Scientist: The target is the molybdopterin synthase catalytic subunit from Phycisphaerales, possibly just one domain of it, with this sequence: MEQRTEPILDVAMVDGPVSERDASPRPDDAALFRCGAEAVFLGRTRAERCAELGELEALEYDAHREMAEAALSRIASEEAARCGCGFIGVRHAVGPVRLGEASVLVRVMAGHRAEAFDACRAVIDRLKREAPIWKREVWRRDGETAGSWRHDHALEREMDR

The starting design is a 63-residue minibinder: MKILKKLSKEFNFDLDFVKAQFETFKQYYGPAKDDEEIYEILKILLEELQELVNSGWTRNNEV

Modelled complex:
């Protein structure tokens, strides 16, 4: 069977957290039978404490979805070509991603492990540097949920009514 | 090139980030006709991103 010359790209911004099953290639896709390596990266919200803000509850993400998807697609396309990958999938969350949940998934399939790892790392590094994706912190203090812009001001609490 | 440096200064985003947005636009929507079209397109995007910064959001650029 002849190897395809075009990589498969599966890129989207999604509402809510992502999981390790996202952007999974179909198991019977004959174009991918020559890919012996698969690398998967998940970025998760870590536990953090701040004396002033309490405990980190979530990271919230926002983006211009069309431009963010276009940026992620460009990065995936270029890294697949550079590394000779058969498949690159990318998912990035919009909205809250709670402690332990994943905000980003990158999946790479390539002939061998070196190409898979190289492309996976490069996609992550480039999305952090190039994609128009923004975040803010949501903190929990003494049983109450607070954002960095809600928890410190009485007027902000009144606006929540 | 020159227009991208102008946008970088005007909106206070690093030049590499501004270049990345231009390359993304170019690949997705095709080449711009001239520097004025580049400026108009990117200005709209960068203004929107600046509003996020002014509202307390940060770039997702942690290593």
């Amino acid at each position: 069977m002849e190897q395809r010359t075009e990589p498969i790209l599966d890129v989207a911004m999604v509402d809510g957290p992502v999981s390790e099953r996202d952007a999974s290639p179909r198991p019977d896709d004959a174009a991918l039978f020559r890919c012996g390596a698969e690398a998967v990266f998940l970025g998760r919200t870590r536990a953090e404490r701040c004396a002033e803000l309490g405990e980190l509850e979530a990271l919230e993400y926002d983006a211009h979805r069309e431009m963010a998807e276009a940026a992620l697609s460009r990065i995936a396309s270029e890294e697949a070509a550079r590394c000779g990958c058969g498949f690159i999938g990318v998912r990035h969350a919009v909205g809250p991603v709670r402690l332990g949940e994943a905000s980003v998934l990158v999946r790479v399939m390539a002939g061998h492990r070196a190409e898979a790892f190289d492309a996976c790392r490069a996609v992550i590094d480039r999305l952090k540097r190039e994609a128009p994706i923004w975040k803010r912190e949501v903190w929990r203090r003494d049983g109450e949920t607070a954002g960095s812009w809600r928890h410190d001001h009485a007027l902000e609490r009144e606006m929540d009514r | 090139m020159k227009i991208l440096k102008k946008l970088s200064k005007e909106f206070n985003f690093d030049l590499d980030f501004v270049k990345a947005q231009f390359e993304t636009f170019k690949q997705y929507y095709g080449p711009a006709k001239d520097d004025e079209e580049i400026y108009e397109i990117l200005k709209i995007l960068l203004e929107e991103l600046q509003e996020l910064v002014n509202s307390g959001w940060t770039r997702n650029n942690e290593v």

Where does it sit?

Colleague: Its second helix lies across target M67, A70, A71, R74, E130 and P132. Its third helix meets target W134, and the loop that follows runs along the target strand containing I133 and K135. Every structure and every change in binding here is predicted, not measured.

Scientist: The first candidate is F17I+R59A. How does it fare?

Colleague: The calculation strongly disfavors it, so the starting design remains the current lead. Binder F17 rests against target E130 and P132, while binder R59, in the loop, lies on W134 and hydrogen-bonds to the backbone of R129. With both shortened, no reliable binding arrangement emerges. Lost surface is a plausible cause, but neither replacement can be blamed individually.

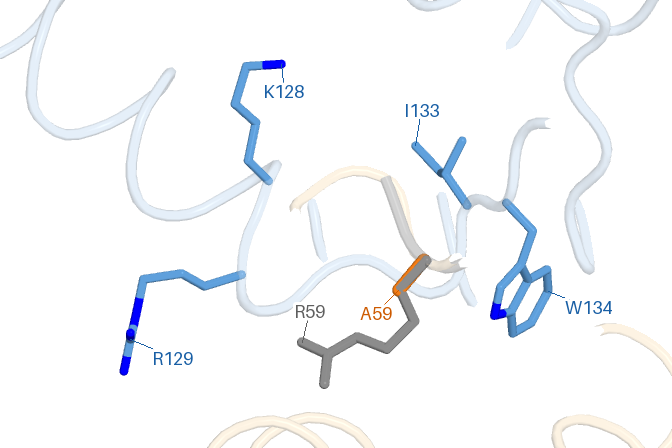
R59A, with the old side chain in gray, the new one in orange, and target K128, R129, I133 and W134 in blue. Throughout, dashed lines are the polar contacts of just the one model drawn; the text counts only contacts that most of the models share.

Scientist: What about E62K, near the binder's tail?

Colleague: The calculation is indifferent, and it is not kept. Glutamate and lysine both only graze target K128 and K135. The charge reversal probably matters little because the side chain is so loosely engaged.

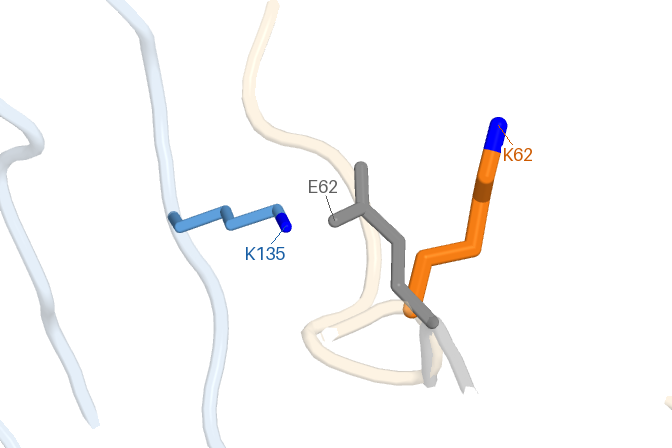
E62K beside target K135.

Scientist: And E48Q, in the third helix?

Colleague: Predicted binding is about the same, so E48 stays. Either side chain just brushes target H64, suggesting that the charge does little here. Binder F17 picks up contact with target W134, without evident benefit.

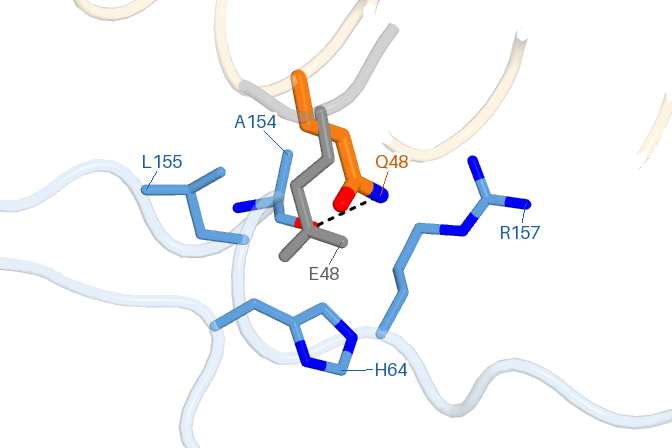
E48Q with target H64, A154, L155 and R157.

Scientist: What does Y29W do in the second helix?

Colleague: It is favored by the calculation and becomes the current lead. The tyrosine scarcely reaches target E66, whereas tryptophan settles against M67, and binder Y28 joins it there. Aromatic rings suit methionine's flexible, nonpolar side chain, which may explain the gain. There is a trade, though: binder T24 and L45 leave M67, and L49 leaves P132.

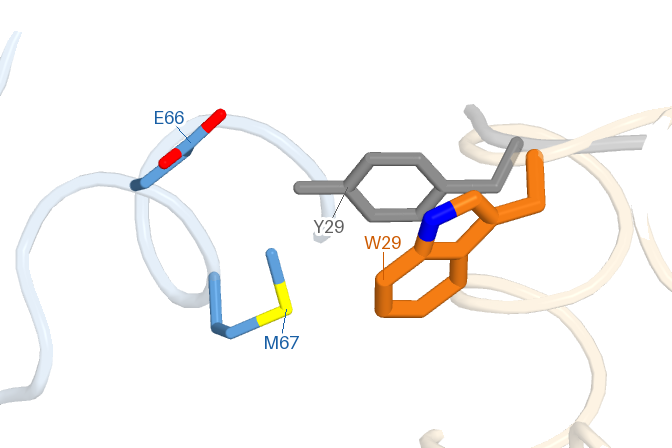
Y29W with target E66 and M67.

Scientist: On that background, how about A20R?

Colleague: It is heavily disfavored and dropped. Binder A20, in the second helix, touches target E130 and takes a backbone hydrogen bond from R74. Arginine makes a salt bridge with E130, but brings its positive charge close to R74, and that hydrogen bond disappears. Binder F17, E23 and Y28 also lose contacts. Repulsion and crowding seem to outweigh the new ion pair.

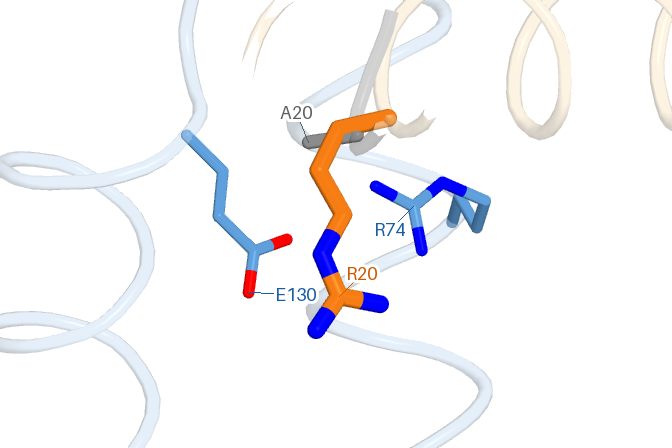
A20R with target R74 and E130.

Scientist: How does L45F+N60I compare?

Colleague: The calculation favors the pair, making Y29W+L45F+N60I the current lead. In the third helix, L45 has no consistent partner, but phenylalanine reaches target M67 and P132. In the loop, isoleucine gives up asparagine's hydrogen bond to target H92 and adds contact with L127 and K128. It retains contact with Y61 and I133, including the backbone hydrogen bond to I133. Both replacements plausibly bury more nonpolar surface, though their contributions cannot be separated.

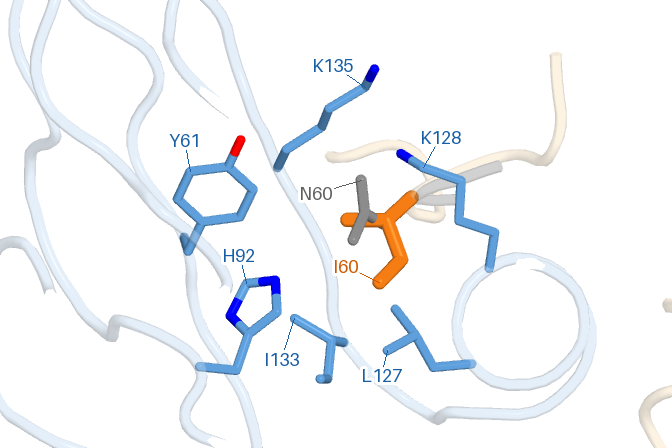
N60I among target Y61, H92, L127, K128, I133 and K135.

Scientist: What happens with T24W?

Colleague: It is disfavored by a wide margin, and T24 stays. This threonine in the second helix fits against target A70 and A71 and hydrogen-bonds to R74. Tryptophan lies against E66, M67 and A70 instead, without that bond, while binder Q27 loses R74 and Y28 loses M67. The ring is probably too bulky for such a close approach between helices.

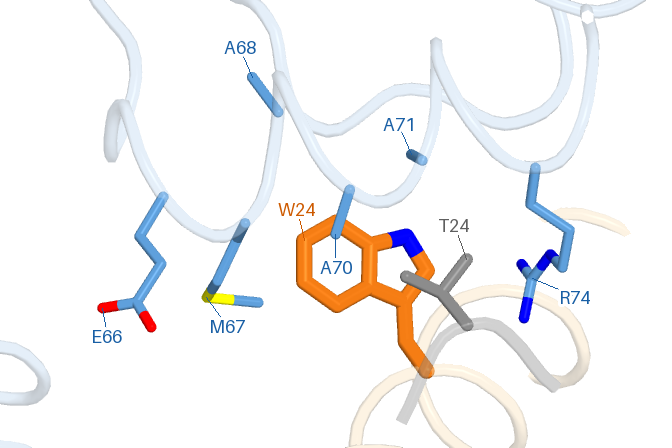
T24W with target E66, M67, A70, A71 and R74.

Scientist: And R59W, in the loop?

Colleague: The calculation disfavors it, so it is set aside. In the current lead, arginine lies against target W134. Tryptophan keeps that contact, reaches R129 and hydrogen-bonds to the backbone of A131, while binder I60 loses K128. The added contacts bring no predicted advantage, and it is unclear whether the loss at I60 accounts for that.

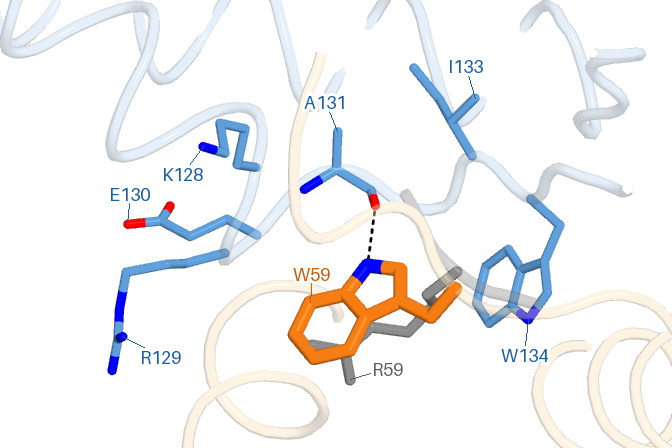
R59W with target K128, R129, A131 and W134.

Scientist: Where does Y28D come out?

Colleague: Disfavored relative to the current lead, which keeps Y28. From the second helix, the tyrosine covers target E66 and M67 and hydrogen-bonds to E66. Aspartate hardly reaches even A70. It likely fares worse because it is too short to cover the methionine, and as a charged carboxylate it cannot donate a hydrogen bond to the glutamate.

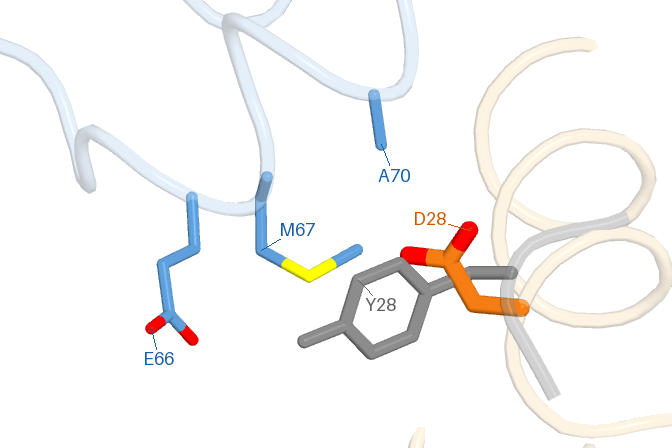
Y28D with target E66, M67 and A70.

Scientist: What about F17W, also in the second helix?

Colleague: It is neither favored nor disfavored, and is not adopted. Tryptophan preserves phenylalanine's contacts with target E130 and P132, reaches W134 and hydrogen-bonds to the E130 backbone. Meanwhile binder T58 loses a hydrogen bond to the K135 backbone. There appears to be room for a larger aromatic ring, but no net reward.

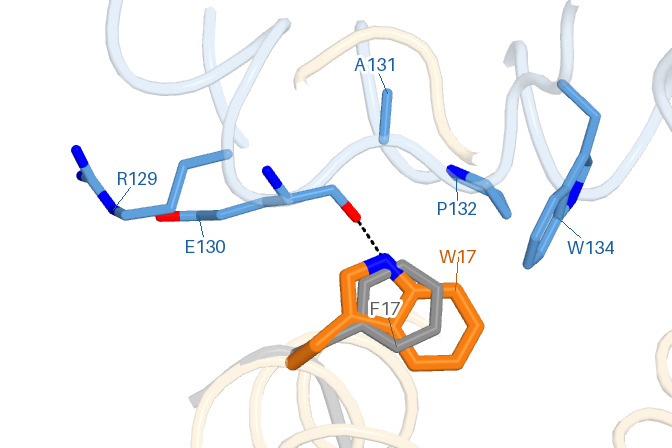
F17W with target E130, P132 and W134.

Scientist: And the combination F17V+A20M?

Colleague: That is sharply disfavored and discarded. The calculation cannot place this candidate on the target with any certainty, so there are no new contacts to interpret. Valine may leave a gap where F17 meets target E130 and P132, and methionine may crowd the spot where A20 meets R74 and E130. Either or both could be responsible.

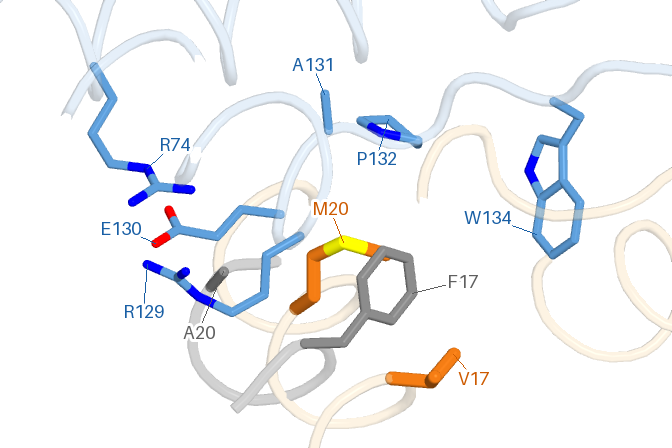
A20M+F17V with target R74, E130, P132 and W134.

Scientist: How does S55D, in the third helix, do?

Colleague: The calculation has no preference, so S55 remains. Serine has no lasting target contact, and aspartate only skims R136. Binder E48 gains contact with target A154, while T58 loses a hydrogen bond to the K135 backbone. An opposite charge nearby seems to offer little without a close approach.

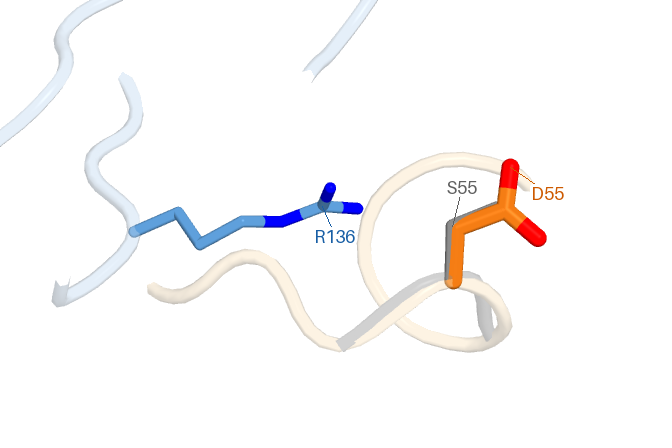
S55D beside target R136, with the old binder overlaid on the new pose.

Scientist: What does the calculation make of T24E?

Colleague: It strongly disfavors it, and the lead is unchanged. Glutamate still touches target A70 and A71, and swaps threonine's hydrogen bond to R74 for a salt bridge. But binder A20, E23 and Q27 all lose their hold on R74. Taken with T24W, this suggests that a compact side chain at 24 lets its neighbors gather around that arginine.

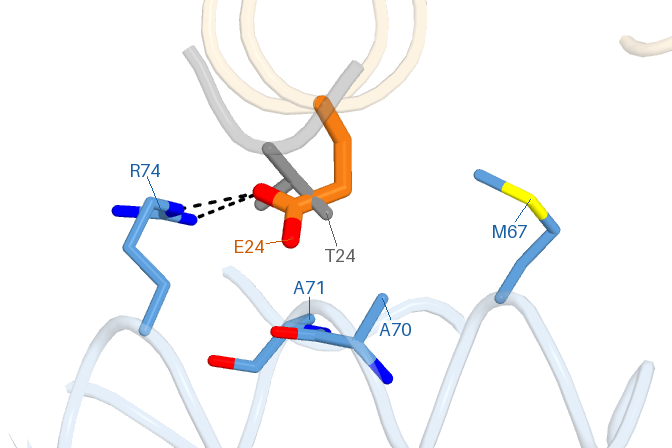
T24E with target M67, A70, A71 and R74.

Scientist: Back at the tail, what about E62Y?

Colleague: It comes out level with the current lead and is not carried forward. Glutamate has no steady partner here, while tyrosine reaches target G43, H92 and V104 and hydrogen-bonds to H92 and S103. Binder I60 trades K128 for H92, and the T58 hydrogen bond to K135 shifts. The contacts do not explain why so much new surface yields no predicted gain.

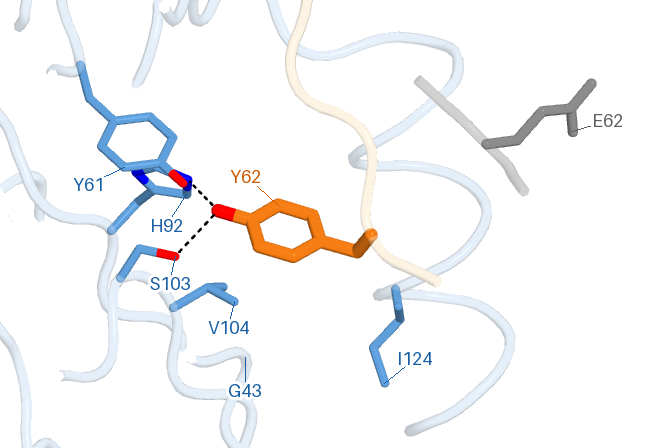
E62Y with target G43, H92, S103 and V104, the old binder overlaid on the new pose.

Scientist: And R59M?

Colleague: It is disfavored by the calculation, so R59 stays. Methionine lies against target W134 just as arginine does, leaving no visible explanation. Since tryptophan also fares worse here, arginine's charged, hydrogen-bonding end may matter, perhaps through attraction to the W134 ring, but that is an inference.

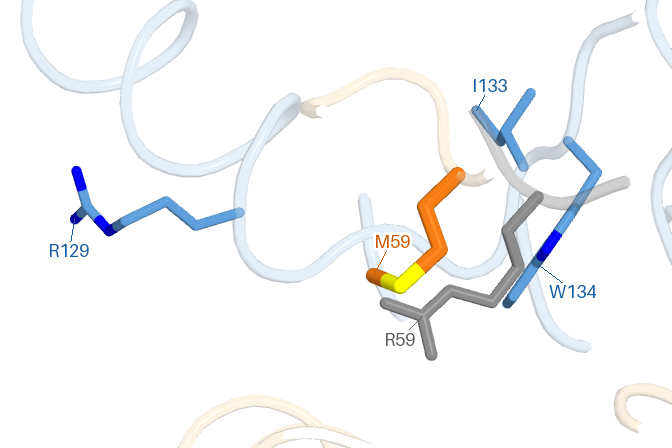
R59M with target R129, I133 and W134.

Scientist: What comes of L49Q, in the third helix?

Colleague: This replacement is favored, and it joins the current lead. Leucine makes only nonpolar contact with target W134. Glutamine maintains contact and adds a hydrogen bond to it. Tryptophan is mostly nonpolar, but its ring NH is a donor, and giving that group a partner probably accounts for the improvement.

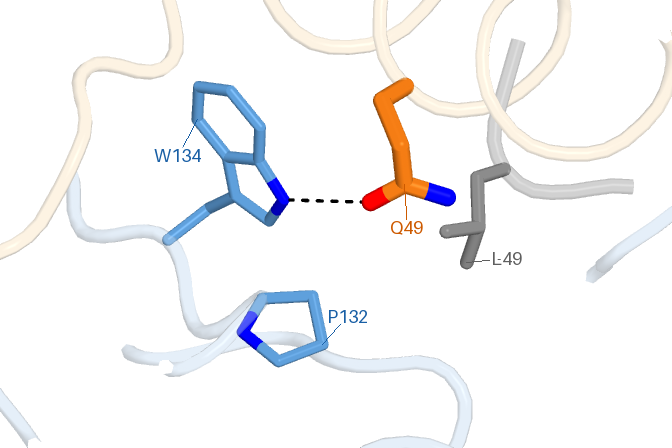
L49Q with target P132 and W134.

Scientist: What if W29Y restores the original tyrosine?

Colleague: The calculation finds little difference, and W29 is retained. In this lead, tryptophan rests on target M159 rather than M67, and tyrosine meets R161 instead. Binder E62 also gains a salt bridge with target K135. Tryptophan's earlier advantage seems to depend on context, possibly because F45 has since taken a place on M67.

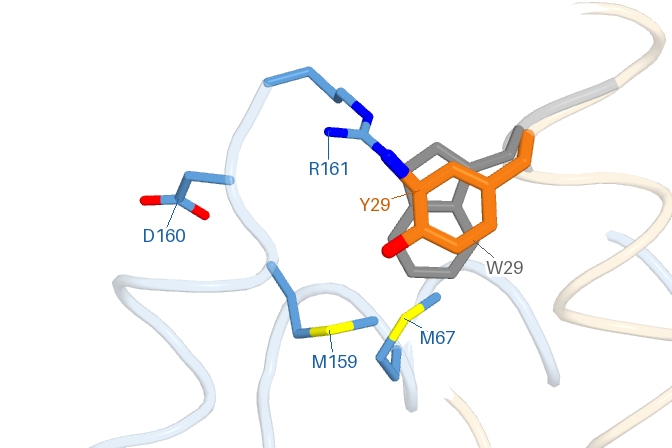
W29Y with target M67, M159, D160 and R161.

Scientist: And V53A, in the third helix?

Colleague: Predicted binding hardly moves, so V53 stays. Alanine still touches target W134, suggesting that valine's extra methyl groups add little to a contact shared with several neighbors.

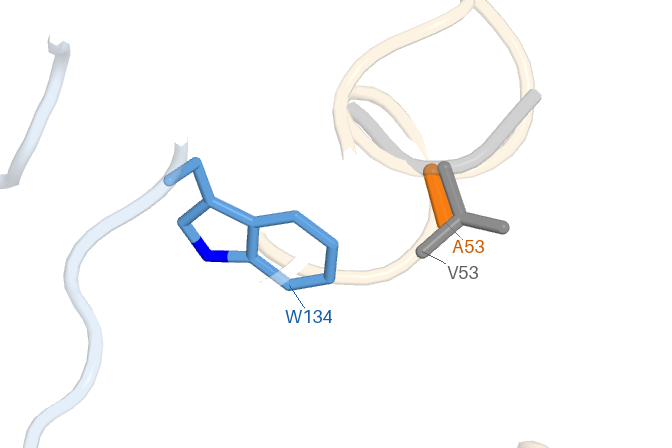
V53A beside target W134.

Scientist: Which design is best overall?

Colleague: The one carrying Y29W+L45F+L49Q+N60I. The calculation favors it strongly over the start and is confident in its interface. Its sequence is: MKILKKLSKEFNFDLDFVKAQFETFKQYWGPAKDDEEIYEILKIFLEEQQELVNSGWTRINEV

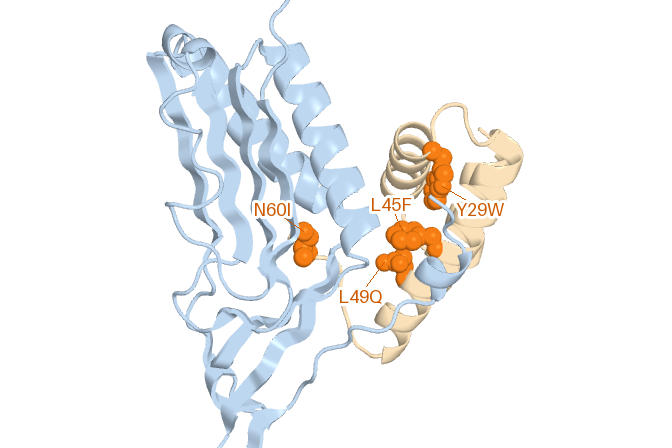
The whole final complex, with the target in pale blue, the binder in pale orange, and the side chains that differ from the start as orange spheres.

Scientist: So what does this target want from a binder?

Colleague: Along the second helix, the predictions favor small residues facing the target around R74: alanine at binder position 20 and threonine at 24. Aromatic rings flank them, with phenylalanine or tryptophan at 17 over target E130 and P132, and tyrosine at 28 against E66 and M67. Either tryptophan or tyrosine serves at 29 in the final background.

Around target W134, they favor close contact from binder W57 and its neighbors, a hydrogen-bonding glutamine at 49 and arginine at 59. Binder T58 and I60 pair with the backbone of target K135 and I133. Nonpolar F45, on target M67 and P132, and I60, beside Y61 and L127, are favored together.

The replacements tried at 48, 53, 55 and 62 make little predicted difference. The things to avoid are long or bulky side chains at 20 and 24, even when they offer a salt bridge, a short acid at 28, and nonpolar substitutes for R59. Shrinking F17 also looks risky, though it appears only alongside other replacements.